User: The target is a blue (type 1) copper domain-containing protein from Sphingomonadales, possibly a single domain of it: MADAQVVEVELSNFDFTPSTIRLDADKAYALHIVNTASGGHDFTAPEFFAASRVAPEDVASVRDGQVELGGGQTATIHLVPSAGTFSLICTHTGHALLGMKGTIVVS

The starting binder is a nanobody: QVQLVESGGGLVQAGGSLRLSCAASGITVSRVEMAWYRQDPGKQRALVARISIAGFIAYDDSVKGRFTISRDNAKNTVHLQMNSLKPEDTAVYYCNALVIRTEEQYWGQGTQVTVSS

In silico complex, binder last:
Amino acid sequence: MADAQVVEVELSNFDFTPSTIRLDADKAYALHIVNTASGGHDFTAPEFFAASRVAPEDVASVRDGQVELGGGQTATIHLVPSAGTFSLICTHTGHALLGMKGTIVVS
Amino acid sequence: QVQLVESGGGLVQAGGSLRLSCAASGITVSRVEMAWYRQDPGKQRALVARISIAGFIAYDDSVKGRFTISRDNAKNTVHLQMNSLKPEDTAVYYCNALVIRTEEQYWGQGTQVTVSS
Repeated sequence: MADAQVVEVELSNFDFTPSTIRLDADKAYALHIVNTASGGHDFTAPEFFAASRVAPEDVASVRDGQVELGGGQTATIHLVPSAGTFSLICTHTGHALLGMKGTIVVS
Repeated sequence: QVQLVESGGGLVQAGGSLRLSCAASGITVSRVEMAWYRQDPGKQRALVARISIAGFIAYDDSVKGRFTISRDNAKNTVHLQMNSLKPEDTAVYYCNALVIRTEEQYWGQGTQVTVSS
């Protein structure tokens, strides 16, 4: 994982940026998730994380396929994804309805 | 060898401005996440502002609208423009670099900011 490619995703009110995250299957990534908002957001993609080999040191940060971040916080998840198309949402009440949804495309 | 050197601190009256600078060597500021932290006596360092590799910026609520973090890639320097300073902004301010891939962190020595009423 030390040679992993960095991919950054912003959590904001009420978006993932980029909203479509494109990764190559079987390549190592450092997924750096940044909450730029004052309030809490999460990066919820249980099928994506289940289909990925998450580095042992980062497994605790991905609880039930979710990375929860308070305002201004970041997390880095080292992983090797498998091919597929996966849904991404924020599960905070109302946020997905306000448009906080995305897609992870691994090919 | 990574080195971060802060400057621009000092004594200023409330309502005044300061511009902090962090000159980096041994790393490229555009390839790492850069941040400013503050430390009050007896407390842990707290985030003030962060700028990611992609340019995503986060601020502590207490400084939003008053402080601006920026990155000068040509000079390999990060700045914190501090406007409308208040006595509660008094602290030692530290520059921080985070190498995302390895999660290694580097810290400067800190610069004192003192805001008098």

How does it sit on the target?

Model: The structures here are modelled, so every effect on binding is a prediction, not a measurement. Numbering is sequential along each chain, with no antibody scheme.

The binder's CDR2 lies against the target's strands: S52 and the backbones of I53 and A54 hydrogen-bond to target E8, F56 rests around target E10, and R50 reaches target G72 and T74. In CDR1, E33 hydrogen-bonds to target H32. In CDR3, I100, R101 and E103 cover the target's N-terminal stretch, H32 and H78. Framework residues D61 and K64 hydrogen-bond to target S38.

User: Binder A58 only grazes target N35, T36 and G72. Tell me whether the swap A58Y leaves predicted binding better or worse than at the start.

Model: Better. Y58 lies against target T36 and G72, probably covering surface that alanine is too small to fill, although binder F56 loses contact with target V34. This design becomes the reference, the best so far, on which further swaps are made.

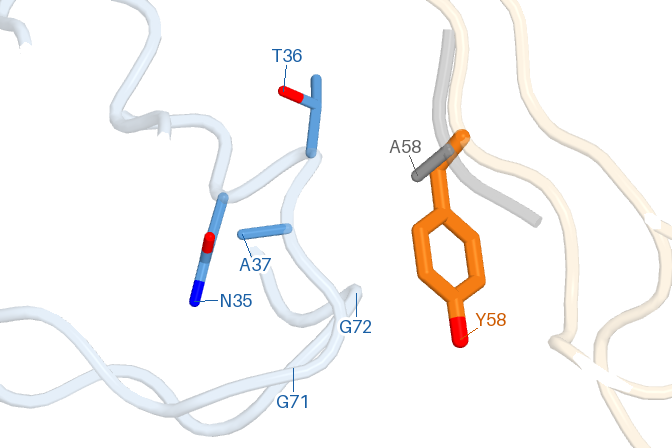
A58Y beside target T36 and G72, with the old side chain gray, the new one orange and target residues blue. The close-ups each come from a single predicted structure, whose polar contacts are dashed; the text follows the consensus of the predictions, so the two can differ.

User: Binder Q105, in CDR3, has no steady target contact. Is binding preserved, improved, or reduced following Q105D?

Model: Improved, in the prediction. D105 has no steady partner on the target either, so the contacts do not explain the gain. The reference now includes Q105D.

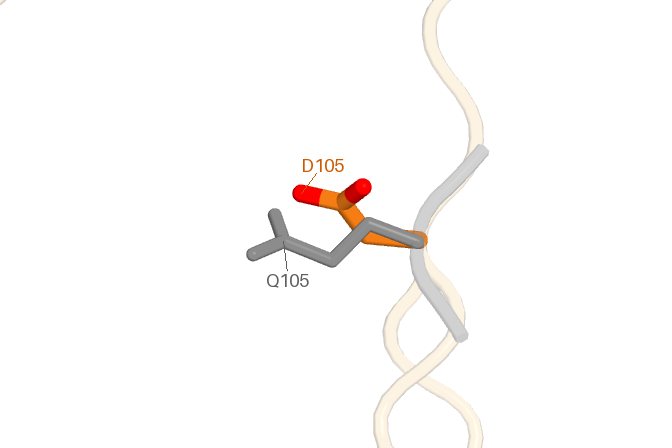
Q105D, with no target residue near enough to draw.

User: Binder S52 hydrogen-bonds to target E8, and binder Y58 rests on target T36 and G72. Were the binder to carry S52G and Y58W, how would it fare?

Model: Likely far worse than the reference. W58 keeps tyrosine's partners, but G52 only brushes target E8, and binder E33 stops packing against target H32. New packing by binder I53 and F56 does not compensate. The lost serine hydrogen bond and the bulkier ring are both plausible causes.

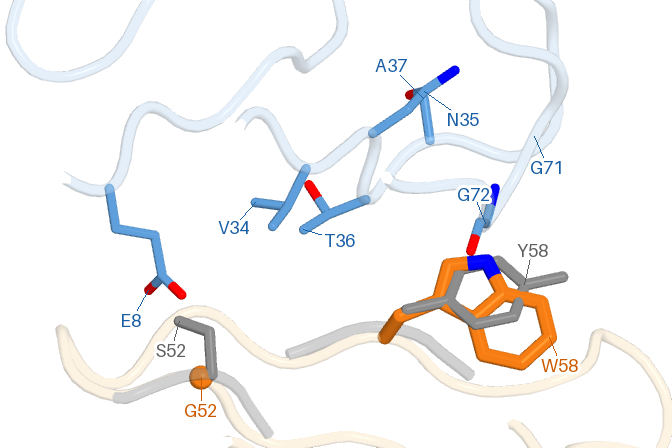
S52G and Y58W near target E8, T36 and G72.

User: Neither R31 in CDR1 nor L98 in CDR3 steadily touches the target. Claim: a design with R31E and L98K binds about as well as the reference. True or false?

Model: False; it is predicted to bind better. Neither new residue makes a steady contact, and binder R101 loses a hydrogen bond to the backbone of target A4, so the contacts leave the gain unexplained. Both swaps enter the reference, with no way to credit either alone.

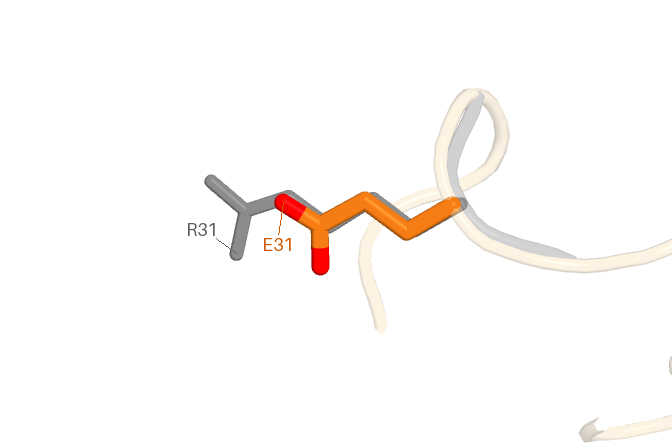
R31E, with no target residue close enough to show.

User: Binder E33 bonds to and packs against target H32, near target E8. Binder F56 covers target E8, V9, E10 and T17. Tell me whether E33Y with F56R leaves binding better or worse.

Model: Far worse, as computed. The binder cannot be placed reliably on the target, so there are no new contacts to interpret, and neither swap can be singled out.

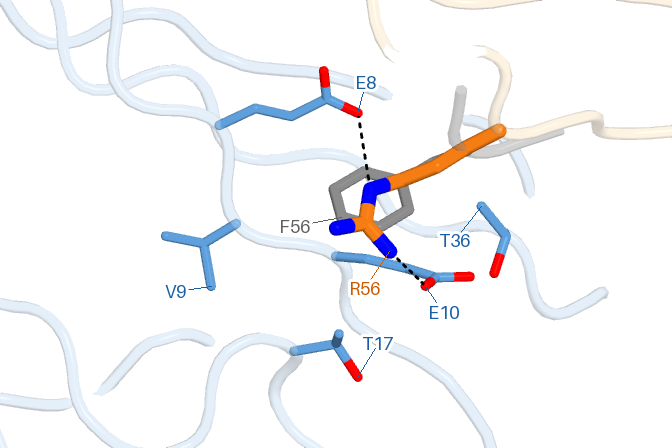
F56R, with target E8, V9, E10 and T17.

User: Binder E33 contacts target H32 but sits near the like-charged target E8. Is binding preserved, improved, or reduced following E33T?

Model: Predicted binding is reduced. T33 only skims target E8 and H32. Glutamate's reach to the histidine apparently outweighs any repulsion between the acids.

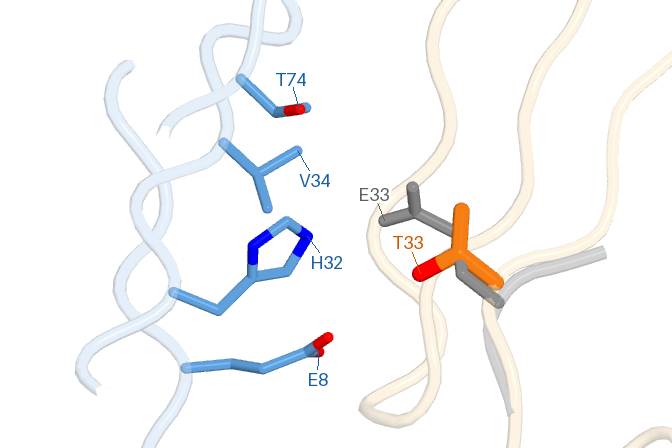
E33T beside target E8 and H32.

User: Binder Y58 lies on target T36 and G72. Were the binder to carry Y58F, how would it fare?

Model: Likely on par with the reference. F58 covers the same residues, suggesting that the ring matters and the hydroxyl adds little. The reference keeps Y58.

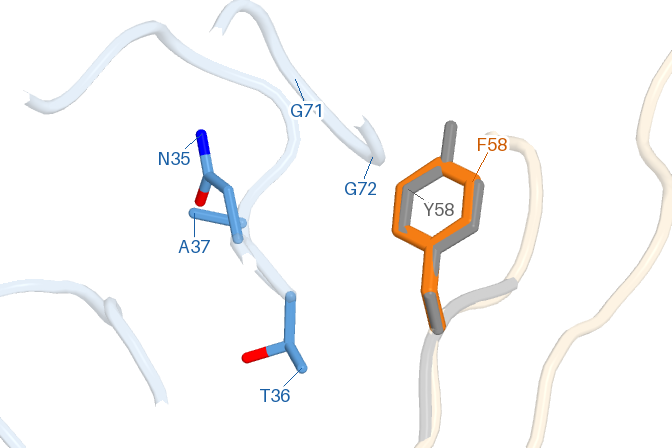
Y58F next to target T36 and G72.

User: Binder F56 spans target E8, V9, E10 and T17. Claim: the F56L design and the reference bind about equally. True or false?

Model: False; its modelled binding is far worse. L56 packs against only target E10 and V34, while binder E33 and A54 lose their packing on target H32 and E8, respectively. Hydrophobicity alone seems insufficient where a flat ring can spread across the strands.

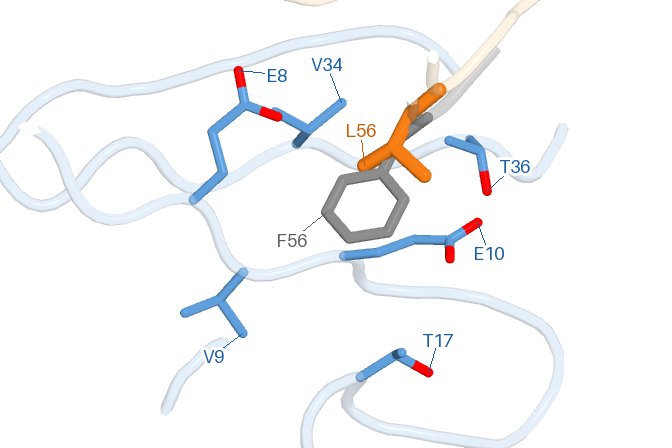
F56L among target E8, E10, T17 and V34.

User: Y58A removes the binder's ring from target T36 and G72. Tell me whether that leaves binding better or worse than the reference.

Model: Worse, by prediction. A58 still meets target T36 but no longer packs against G72, which supports the idea that a ring usefully bridges them.

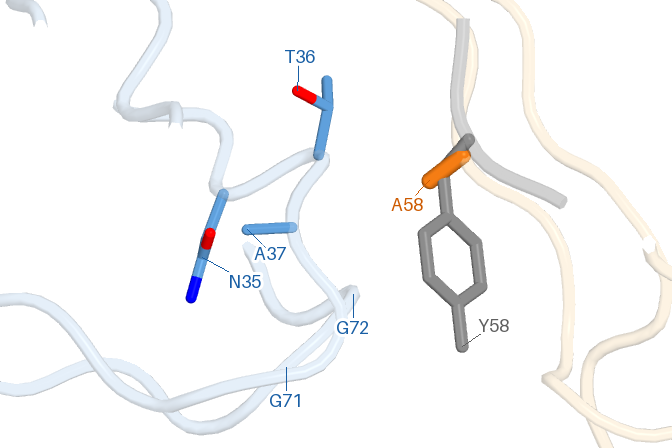
Y58A near target T36 and G72.

User: The patch under binder F56 includes the acidic target E8 and E10. Is binding preserved, improved, or reduced following F56K?

Model: Reduced, according to the model. K56 forms a salt bridge with target E10 but gives up the ring's other contacts, and binder I53 and A54 lose their backbone hydrogen bonds to target E8. Charge pairing seems a poor trade for a well-seated CDR2.

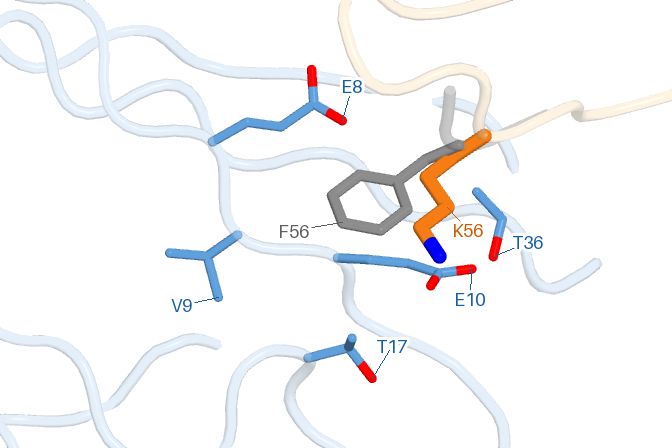
F56K beside target E8, E10 and T17.

User: Binder E33 hydrogen-bonds to target H32, and the backbone of binder I53 to target E8. Were the binder to carry E33D and I53L, how would it fare?

Model: Likely worse than the reference. D33 keeps glutamate's contacts, but L53 loses the backbone bond and just brushes target V6 and E8. Binder F56 also lets go of target V9, and binder R101 rearranges its contacts. A disturbed CDR2 may be responsible, though the swaps are not separated.

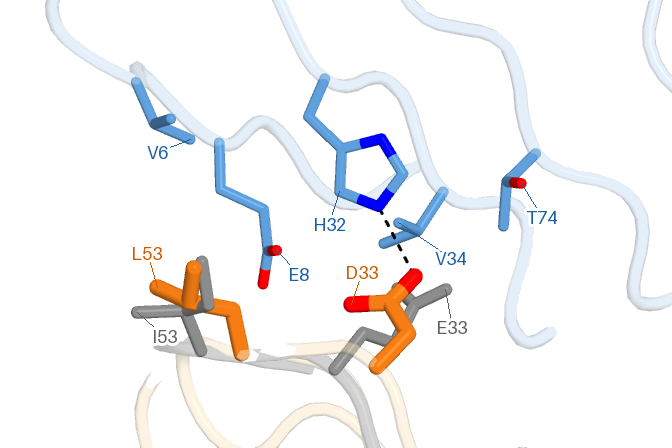
E33D and I53L near target V6, E8 and H32.

User: Binder F56 covers target E8, V9, E10 and T17, while binder R101 contacts target A2, D3, A4 and H78. Claim: F56Y with R101K binds about as well as the reference. True or false?

Model: False; it is expected to bind worse. Y56 adds a hydrogen bond to the backbone of target T17 but loses V9. K101 keeps its backbone bond to target H78 but leaves the N-terminal residues for V6. Either change could account for the drop.

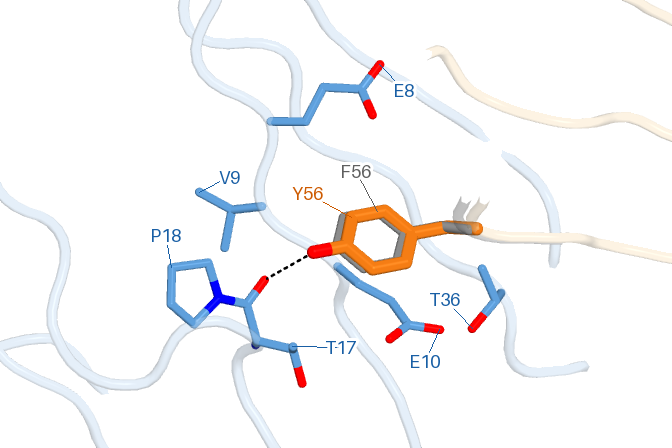
F56Y among target E8, V9, E10 and T17.

User: Binder I100 nestles against target V6 and H32. Tell me whether I100E leaves binding better or worse.

Model: Far worse, in the prediction. E100 retains target H32 and hydrogen-bonds to T76, but loses V6. Binder E33 and R101 also shed contacts. A carboxylate is probably costly to bury in this partly hydrophobic spot.

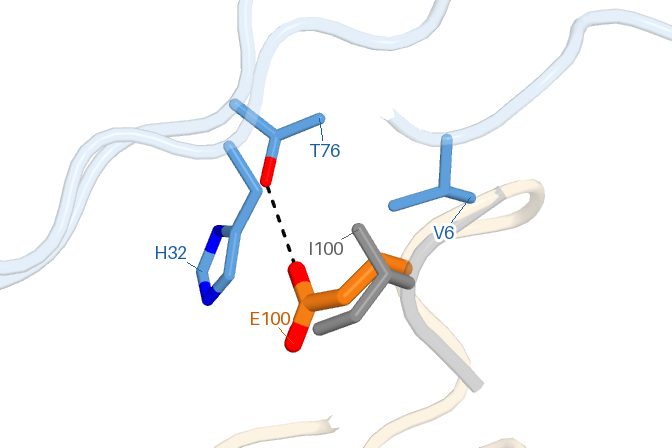
I100E beside target V6, H32 and T76.

User: Binder F56 stretches over target E8, V9, E10 and T17. Is binding preserved, improved, or reduced following F56S?

Model: Computed binding is reduced. S56 touches and hydrogen-bonds to target E10, but the backbone bonds from binder I53 and A54 to target E8 disappear. As with lysine, losing the ring appears to loosen the neighbouring loop.

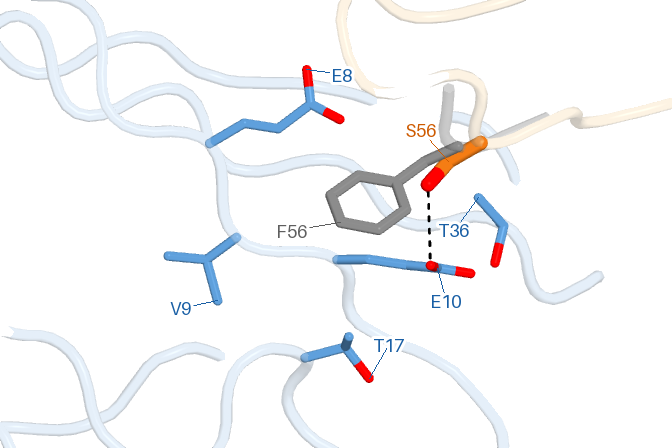
F56S near target E8, E10 and T17.

User: Binder F56 covers that same patch, and binder I57 grazes target T36. Were the binder to carry F56H and I57S, how would it fare?

Model: Likely far worse than the reference. H56 packs against and hydrogen-bonds to target E10 alone, S57 still grazes target T36, and binder A54 loses packing on target E8. A smaller, more polar ring may cover the patch poorly, but I57S could contribute.

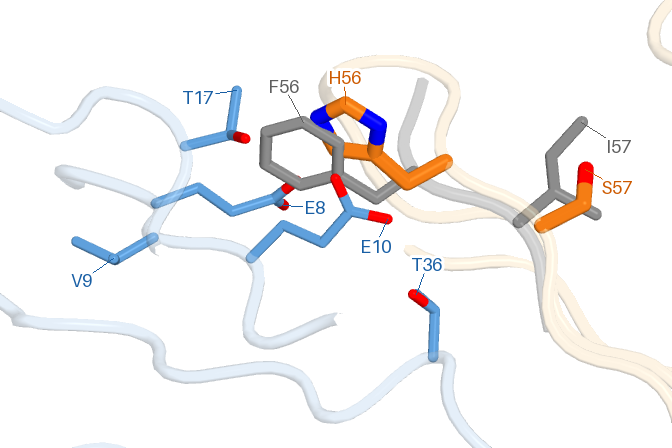
F56H and I57S beside target E8, E10 and T36.

User: Binder E33 hydrogen-bonds to target H32, close to target E8. Claim: the E33F design and the reference bind about equally. True or false?

Model: False; it is predicted to bind far worse. F33 presses against target E8, H32 and V34 without the hydrogen bond, while binder F56, I100 and R101 each lose some packing. The bulky ring may push the surrounding interface out of place.

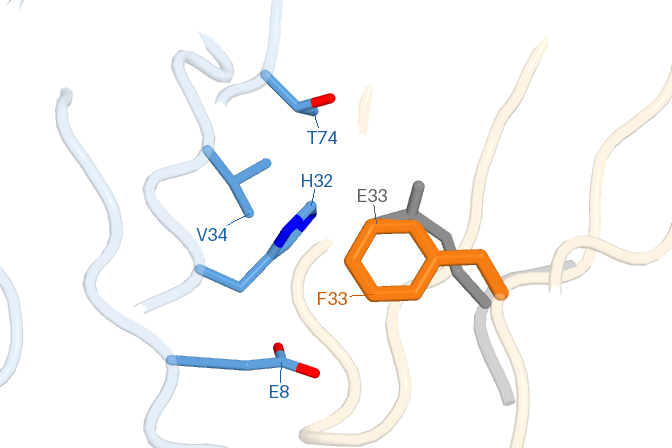
E33F among target E8, H32 and V34.

User: Which design is best overall?

Model: The one carrying R31E, A58Y, L98K and Q105D, predicted to bind far better than the start, with a confidently modelled interface: QVQLVESGGGLVQAGGSLRLSCAASGITVSEVEMAWYRQDPGKQRALVARISIAGFIYYDDSVKGRFTISRDNAKNTVHLQMNSLKPEDTAVYYCNAKVIRTEEDYWGQGTQVTVSS

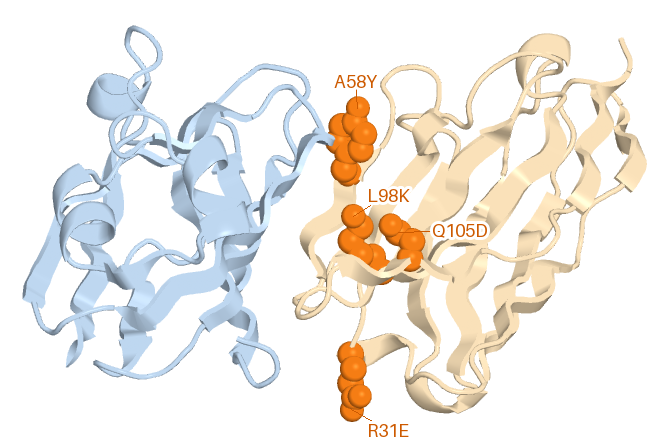
The final complex, with the target pale blue, the binder pale orange and the side chains changed from the start as orange spheres.

User: What does this target want from a binder?

Model: The predictions favor phenylalanine at binder position 56 across target E8, V9, E10 and T17, and tyrosine or phenylalanine at 58 over target T36 and G72. They favor glutamate at 33 to reach target H32, and hydrophobic isoleucine at 100 against target V6 and H32. Keeping binder S52, I53 and R101 looks sensible, though that evidence comes from paired swaps. Q105D and the R31E and L98K pair help without steady target contacts.

The predictions disfavor removing the rings at binder positions 56 and 58, putting threonine or a bulky aromatic at 33, placing an acid at 100, and gaining a new polar contact at the expense of existing packing or CDR2's hydrogen bonds to target E8.